# A nanobody against a TusA family sulfurtransferase

The target is a sulfurtransferase TusA family protein from Thiobacillus sp.

Target sequence: MPFRPAIFLPPILRTKKALTGLAKGDTLAVVSTDPGSLKDMQAFCKQTGNELVASSANQGEFEFLIRKN

Starting nanobody, numbered sequentially rather than by an antibody scheme: QVQLQESGGGLVQAGGSLRLSCAASRSLTNIYSENWYRQPPGMQRELVATIKGDGSTNYADSVKGRFTISRDRARNTVYLQMNSLKPEDTGVYYCNAREPLDNGSFFLVYWGQGTQVTVSS

Folding the sequences together gives this model.
Amino acid sequence: MPFRPAIFLPPILRTKKALTGLAKGDTLAVVSTDPGSLKDMQAFCKQTGNELVASSANQGEFEFLIRKN
Amino acid sequence: QVQLQESGGGLVQAGGSLRLSCAASRSLTNIYSENWYRQPPGMQRELVATIKGDGSTNYADSVKGRFTISRDRARNTVYLQMNSLKPEDTGVYYCNAREPLDNGSFFLVYWGQGTQVTVSS
Repeated sequence: MPFRPAIFLPPILRTKKALTGLAKGDTLAVVSTDPGSLKDMQAFCKQTGNELVASSANQGEFEFLIRKN
Repeated sequence: QVQLQESGGGLVQAGGSLRLSCAASRSLTNIYSENWYRQPPGMQRELVATIKGDGSTNYADSVKGRFTISRDRARNTVYLQMNSLKPEDTGVYYCNAREPLDNGSFFLVYWGQGTQVTVSS
């Protein structure tokens, strides 16, 4: 299996912690510079039941809009 | 706790103009960016224009030169001036605001309810 340092890393854990502090229906925007973050965020939202409302990429910067369900 | 209300949508002929407004229910003092998105029929919501706290702006390629985002801090309102409208500009337009939750990676997002823009040929 290929090693992916970012898969272990805080972005998903930090996203989970940030969502814990929000109310249902709130939207969180998350900014990442990791190219693997789209797949990670898609999987995270699917597994946790939160909605990935939008995503974008611009010159190595990735943004995700996540609605807490 | 912040509510955003869009207005100014409607039916307009191709080549026409509309100005959308996004009024906030209170002053938004620590805002990273304010944005307009649109959702064309049967498609996903897409970013149209951004204005950051420092006043810098950015636009989707499809609207550059035709749309202008601006801010009136005294009225707690952001505007989208839409000129030279085309049928493909049809959709529901949403505003949002991003408030930082930390030092630059996480933002709380406030959304409006949307306003319909229909451009007839």

All structures and binding effects here are computed by a model, not measured.

## CDR3 and the target's strands

Trial 1 combines R98→H, S105→R and V109→P in the binder's CDR3. R98 forms a salt bridge with target E63, while S105 and V109 make backbone hydrogen bonds with target V31 and T27. One would expect this variant to bind more weakly than its parent, the best design so far. No reliable pose emerges. Histidine is mostly uncharged and proline lacks a backbone NH, but no single mutation can be blamed.

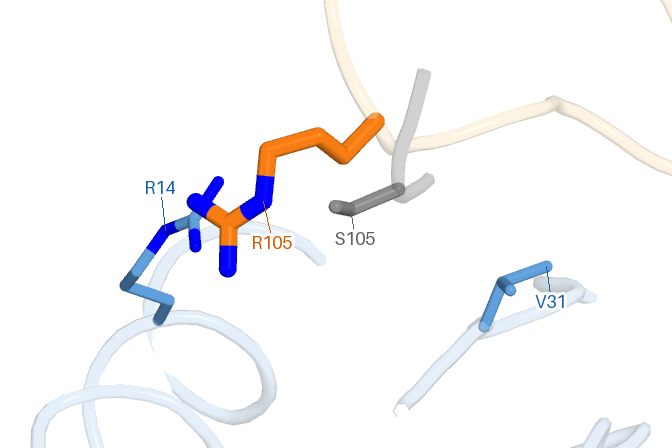
S105→R near target R14 and V31, overlaid on the parent's pose, with the old side chain gray, the new one orange and target residues blue. Each close-up shows one of several predicted models, with close polar atoms joined by dashes; the text counts only contacts that most of the models share.

Trial 2 makes R98→V alone, replacing the partner of target E63. The variant is annotated as lowering predicted affinity. Again the model cannot place the binder with confidence. Valine is short and neutral, so the missing salt bridge is the likely cause.

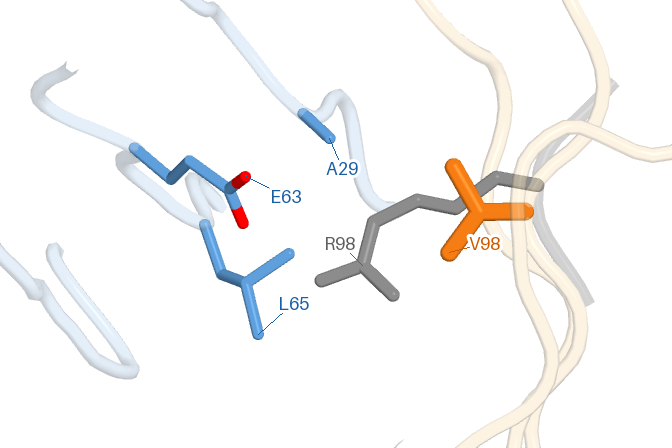
R98→V with target A29, E63 and L65.

## Binder position 106 and the target's helix

Trial 3 is F106→Y. The binder's phenylalanine lies against target R14 and T15 in a helix and L28 and V30 in a strand. Our model suggests that the mutation leaves recognition of the target about the same. Tyrosine keeps these contacts, touches target A18 and hydrogen-bonds to T15. The new bonding may only repay the cost of taking a hydroxyl out of water.

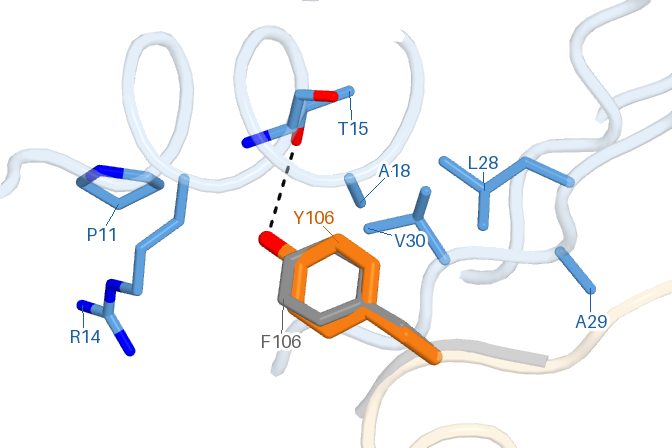
F106→Y with target R14, T15, A18, L28 and V30.

Trial 4, F106→M, replaces the same ring between helix and strand. It is predicted to be neutral for binding. Methionine retains target R14, L28 and V30 and trades T15 for A18, suggesting that aromaticity is dispensable.

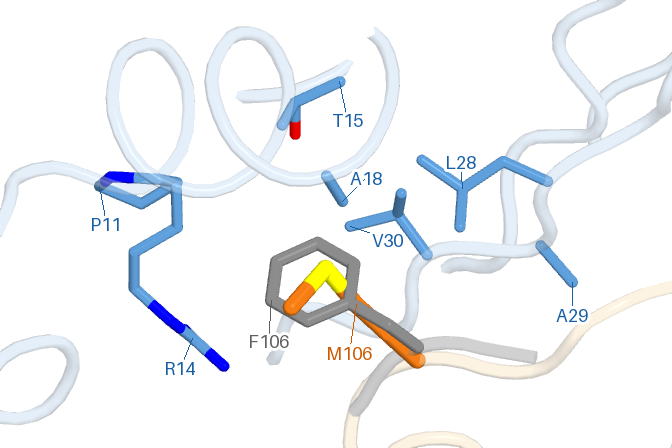
F106→M with target R14, T15, A18, L28 and V30.

Trial 5 puts a branched side chain in the ring's place, F106→I. One would expect the variant to bind about as tightly as the parent. Isoleucine loses target T15 but holds R14, L28 and V30. Binder L108 leaves target D26, while binder S105 gains a hydrogen bond to target R14 and V109 touches target L28, perhaps compensating. The starting design remains the parent.

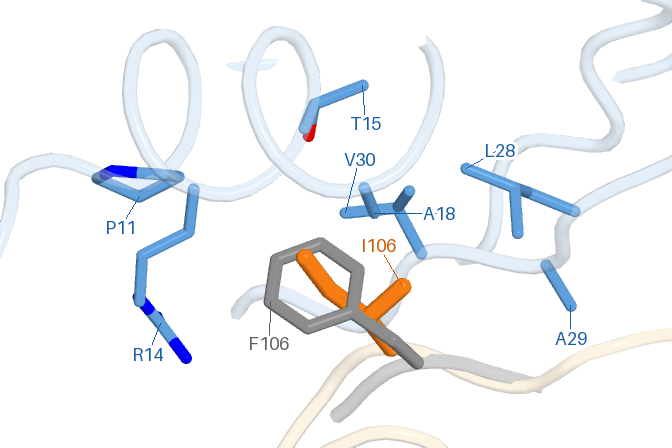
F106→I with target R14, T15, L28 and V30.

## The CDR loops and the rim of the site

Trial 6 combines binder L28→P, F107→Y and L108→K. Binder L28, in CDR1, has no lasting target contact. F107 pairs its backbone with target A29 and packs against A29 and V31, and L108 rests on target L22 and D26. The variant is annotated as affinity-enhancing in the prediction and becomes the parent. P28 stays clear of the target, Y107 repeats the old contacts, and K108 keeps target L22 while forming a salt bridge with D26. Lysine plausibly suits a greasy residue beside an acid, although its effect is not isolated.

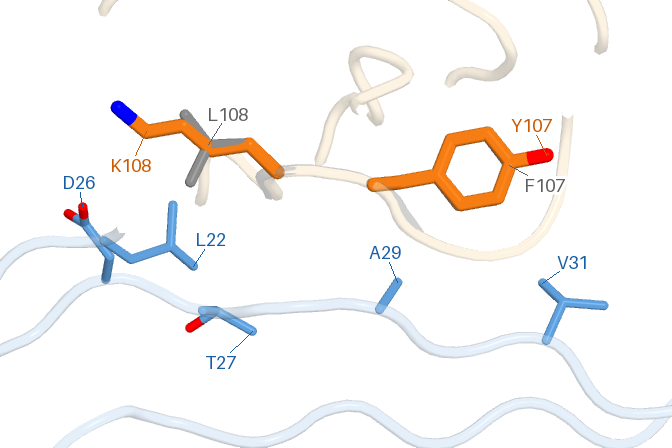
F107→Y and L108→K with target L22, D26, A29 and V31.

Trial 7 is L101→V, at a CDR3 residue that only grazes target L22 and L28. Our model suggests that it hinders recognition. Valine brushes target A18 and L28 instead. Such faint contacts explain little; leucine may help shape the loop.

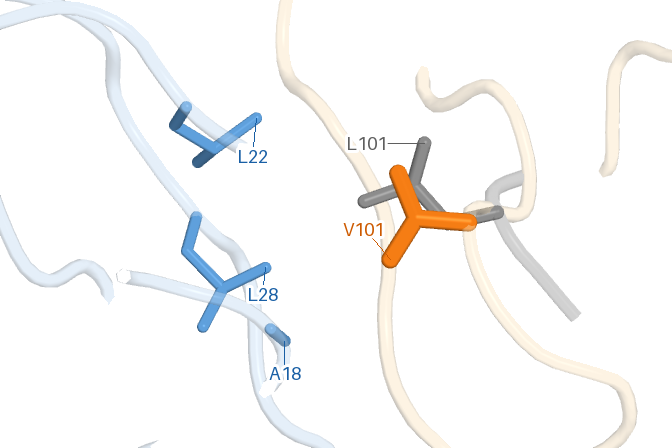
L101→V with target A18, L22 and L28.

Trial 8 brings together R98→P, D102→R and V109→R. In the parent, R98 and D102 form salt bridges with target E63 and R14, and V109 packs against target T27 and A29. The combination is predicted to be strongly unfavorable for binding. No dependable pose is found. Removing the salt bridge partners, setting a positive charge near target R14 and crowding the strand could all contribute.

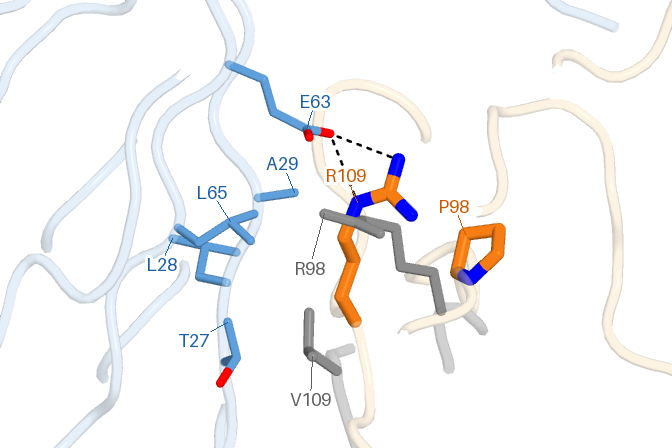
V109→R and R98→P with target T27, A29, E63 and L65.

Trial 9 combines L101→V, D102→Y and F106→Y, changing the light contact with target L22 and L28, the salt bridge to R14 and the ring beside the helix. One would expect weaker binding than the parent's. V101 has no steady contact, Y102 packs against target K17 and A18 in place of the salt bridge, and Y106 hydrogen-bonds to target T15. Since L101→V is already unfavorable alone, the cost of D102→Y is uncertain.

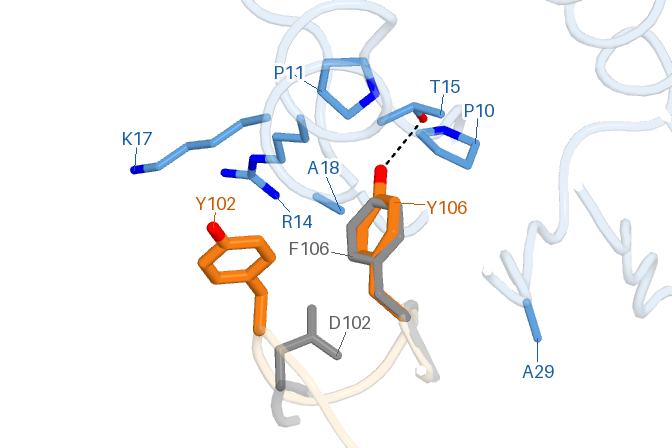
F106→Y and D102→Y with target R14, T15, K17 and A18.

Trial 10 is N103→D, at a CDR3 position with no persistent target contact. The variant is annotated as preserving predicted affinity, and the parent stays. Aspartate forms a salt bridge with target R14, which may add little because binder D102 already pairs with that arginine.

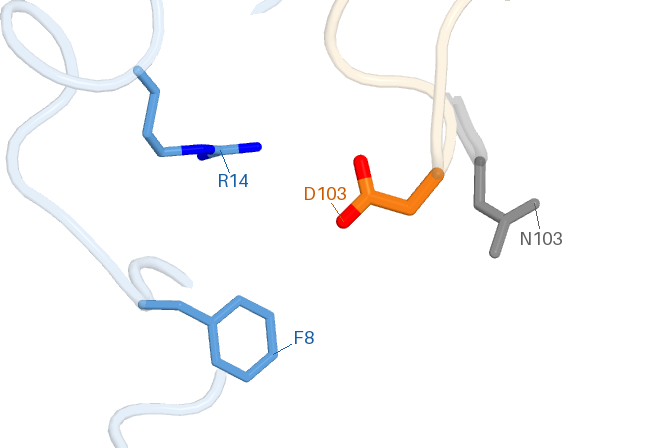
N103→D with target F8 and R14.

Trial 11 makes Y32→D in CDR1, where the tyrosine has no steady contact with the target. Our model suggests that it greatly enhances recognition, and the variant becomes the parent. Aspartate makes no steady contact either, so contacts do not explain the gain. An effect on loop conformation or long-range electrostatics is possible.

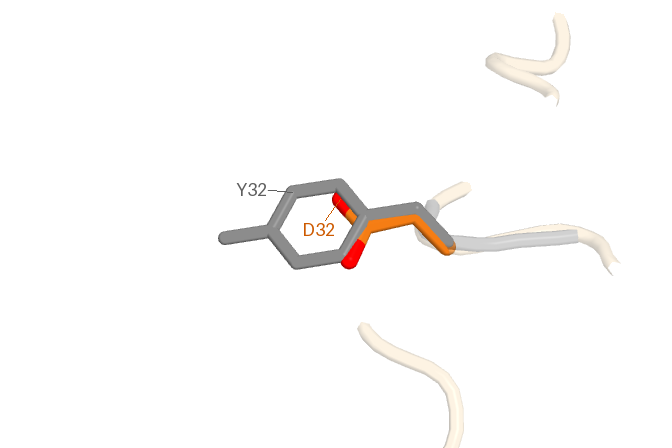
Y32→D, with no target residue close enough to be drawn.

Trial 12 is L101→P, where the leucine now just brushes target L28. It is predicted to be strongly unfavorable for binding. The model settles on no convincing pose. Proline restricts the backbone, so this result, like that for valine, hints at a role in shaping CDR3.

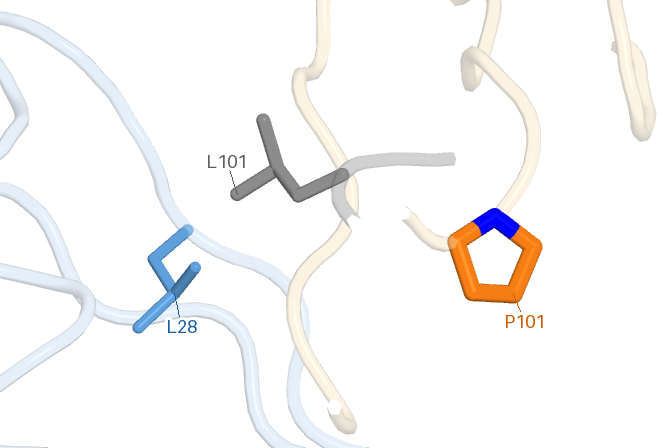
L101→P near target L28, overlaid on the parent's pose.

## Along the face of the target's sheet

Trial 13 is R98→K. The binder's arginine both packs against target E63 and forms a salt bridge with it. One would expect the variant to bind more tightly than the parent, which it replaces. Lysine keeps the salt bridge without the packing. Its slimmer end may fit more easily, though the contacts alone do not show why it is preferred.

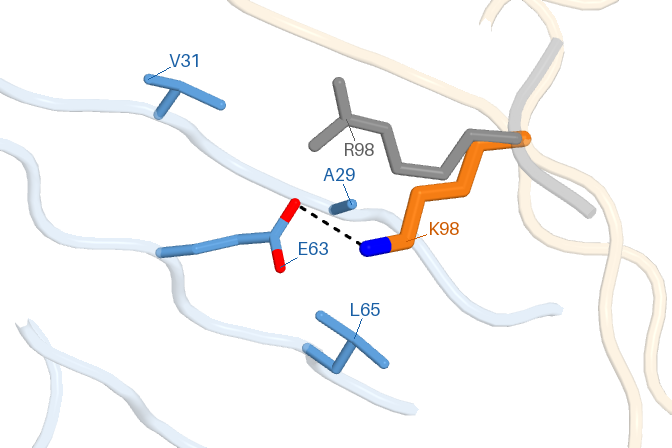
R98→K with target A29, V31, E63 and L65.

Trial 14 combines N96→M, L101→D and S105→L. N96 and L101 lightly touch target L65 and L28, respectively, and S105 pairs its backbone with target V31. The variant is annotated as sharply lowering predicted affinity. M96 packs against target L65, L105 keeps the backbone bond, and framework Q44 gains a hydrogen bond to target V53. However, D101 loses contact, and binder K108 lets go of target L22 and D26. Replacing L101 may again disturb the loop, but the mutations cannot be separated.

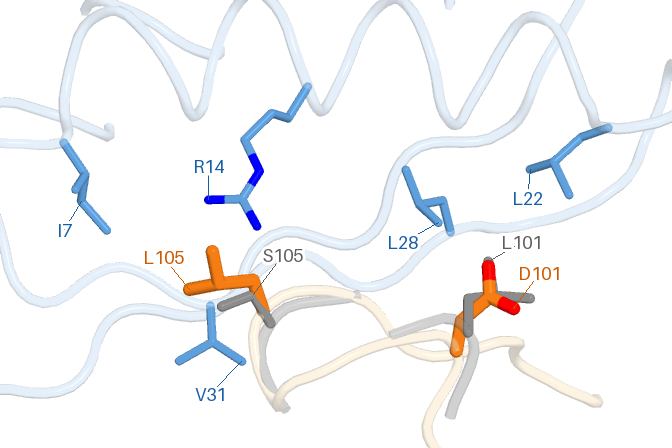
S105→L and L101→D with target R14, L22, L28 and V31.

Trial 15 is V109→L. The binder's valine makes a backbone hydrogen bond with target T27 and packs against T27 and A29. Our model suggests that the mutation severely hinders recognition. Leucine keeps these contacts and reaches target L65, but framework Q44 loses its hydrogen bond to target L52 and its packing against V53. The larger side chain probably nudges the framework away.

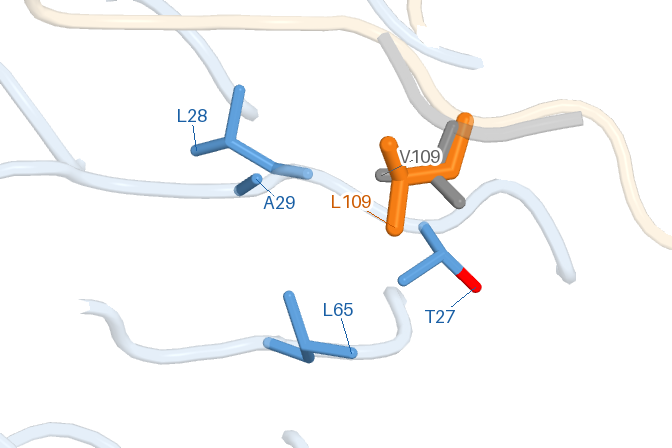
V109→L with target T27, A29 and L65.

Trial 16 is F106→L, where the ring now contacts target R14, T15, A18, L28 and V30. It is predicted to be unfavorable for binding. Leucine touches only target L28 and V30. Tyrosine, methionine and isoleucine, tolerated in an earlier parent, all retained target R14, so reaching the helix seems to matter.

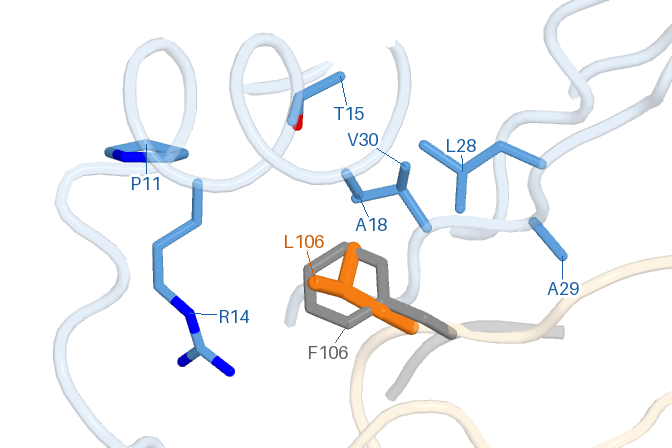
F106→L with target R14, T15, A18, L28 and V30.

Trial 17, V109→Y, again replaces the valine lying on target T27 and A29. One would expect much weaker binding than the parent's. Tyrosine adds packing against target L65 and a hydrogen bond to E63. Yet binder Y37 loses target L65, and Q44 loses target L52 and V53. As with leucine, local gains appear to cost the framework its fit.

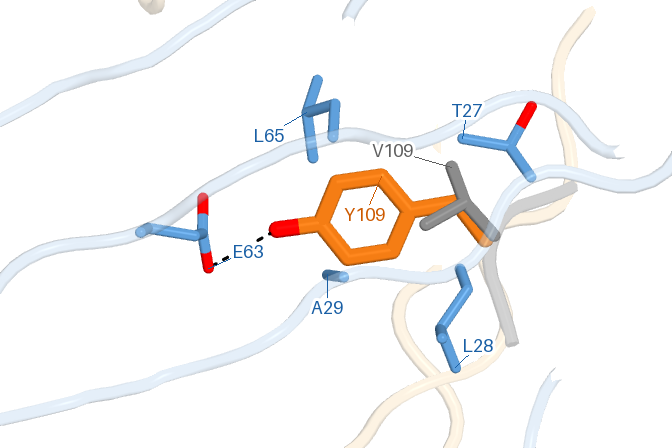
V109→Y with target T27, A29, E63 and L65.

Trial 18 is Y107→R. The tyrosine pairs its backbone with target A29 and lays its ring on A29 and V31. The variant is annotated as affinity-preserving in the prediction and is not carried forward. Arginine loses the packing but keeps the backbone bond, and binder S105 adds a hydrogen bond to the backbone of target V31. The main chain seems to matter most here.

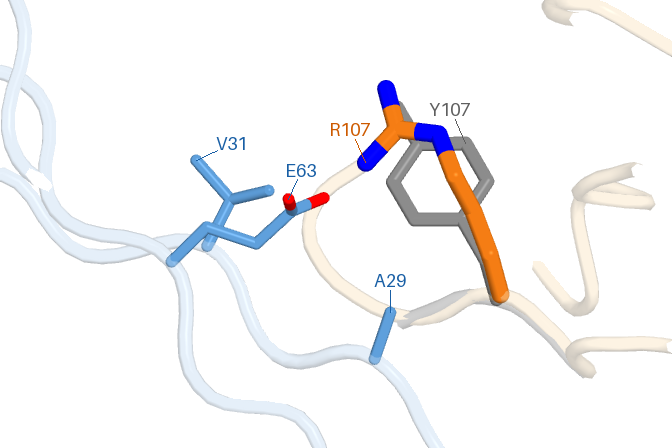
Y107→R with target A29, V31 and E63.

Trial 19, K98→T, replaces the lysine paired with target E63. Our model suggests that it hinders recognition. Threonine makes no stable contact, presumably because, like valine, it lacks both reach and charge.

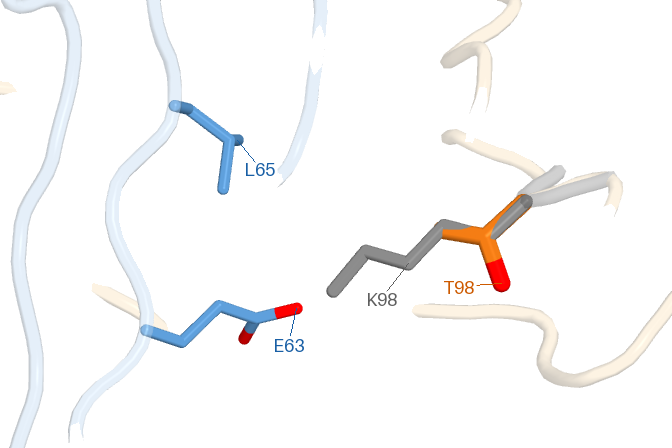
K98→T with target E63 and L65.

## The whole interface

The best design is that of trial 13, carrying binder mutations L28→P, Y32→D, R98→K, F107→Y and L108→K. It is predicted to bind far better than the starting nanobody, with a confidently modelled interface.

Final sequence: QVQLQESGGGLVQAGGSLRLSCAASRSPTNIDSENWYRQPPGMQRELVATIKGDGSTNYADSVKGRFTISRDRARNTVYLQMNSLKPEDTGVYYCNAKEPLDNGSFYKVYWGQGTQVTVSS

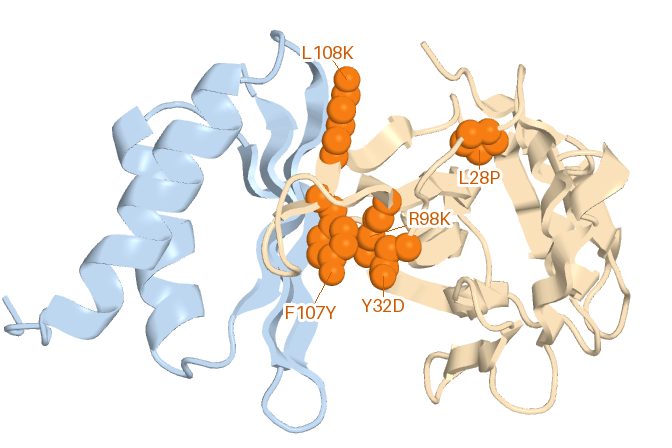
The final complex, with the target pale blue, the binder pale orange and side chains that differ from the start as orange spheres.

The predictions favor a CDR3 that runs along the target's strand, with binder positions 105, 107 and 109 making backbone bonds to target V31, A29 and T27. Position 107 tolerates arginine as well as a ring. Position 109 favors compact valine, which appears to let framework Y37, Q44 and R45 settle against target L52, V53, A54 and L65, with W111 on target T27 and L65.

Binder position 106 needs a largely hydrophobic side chain that spans from target L28 and V30 to the helix at R14. Position 98 needs a long positive side chain for target E63, preferably lysine. Lysine at 108 complements target L22 and D26, though it was tried only with other mutations. Leucine at 101 and aspartate at 32 are favored despite little or no direct contact.

The predictions argue against neutral residues at 98, replacing L101, leucine at 106 and extra bulk at 109, even where that bulk makes new contacts.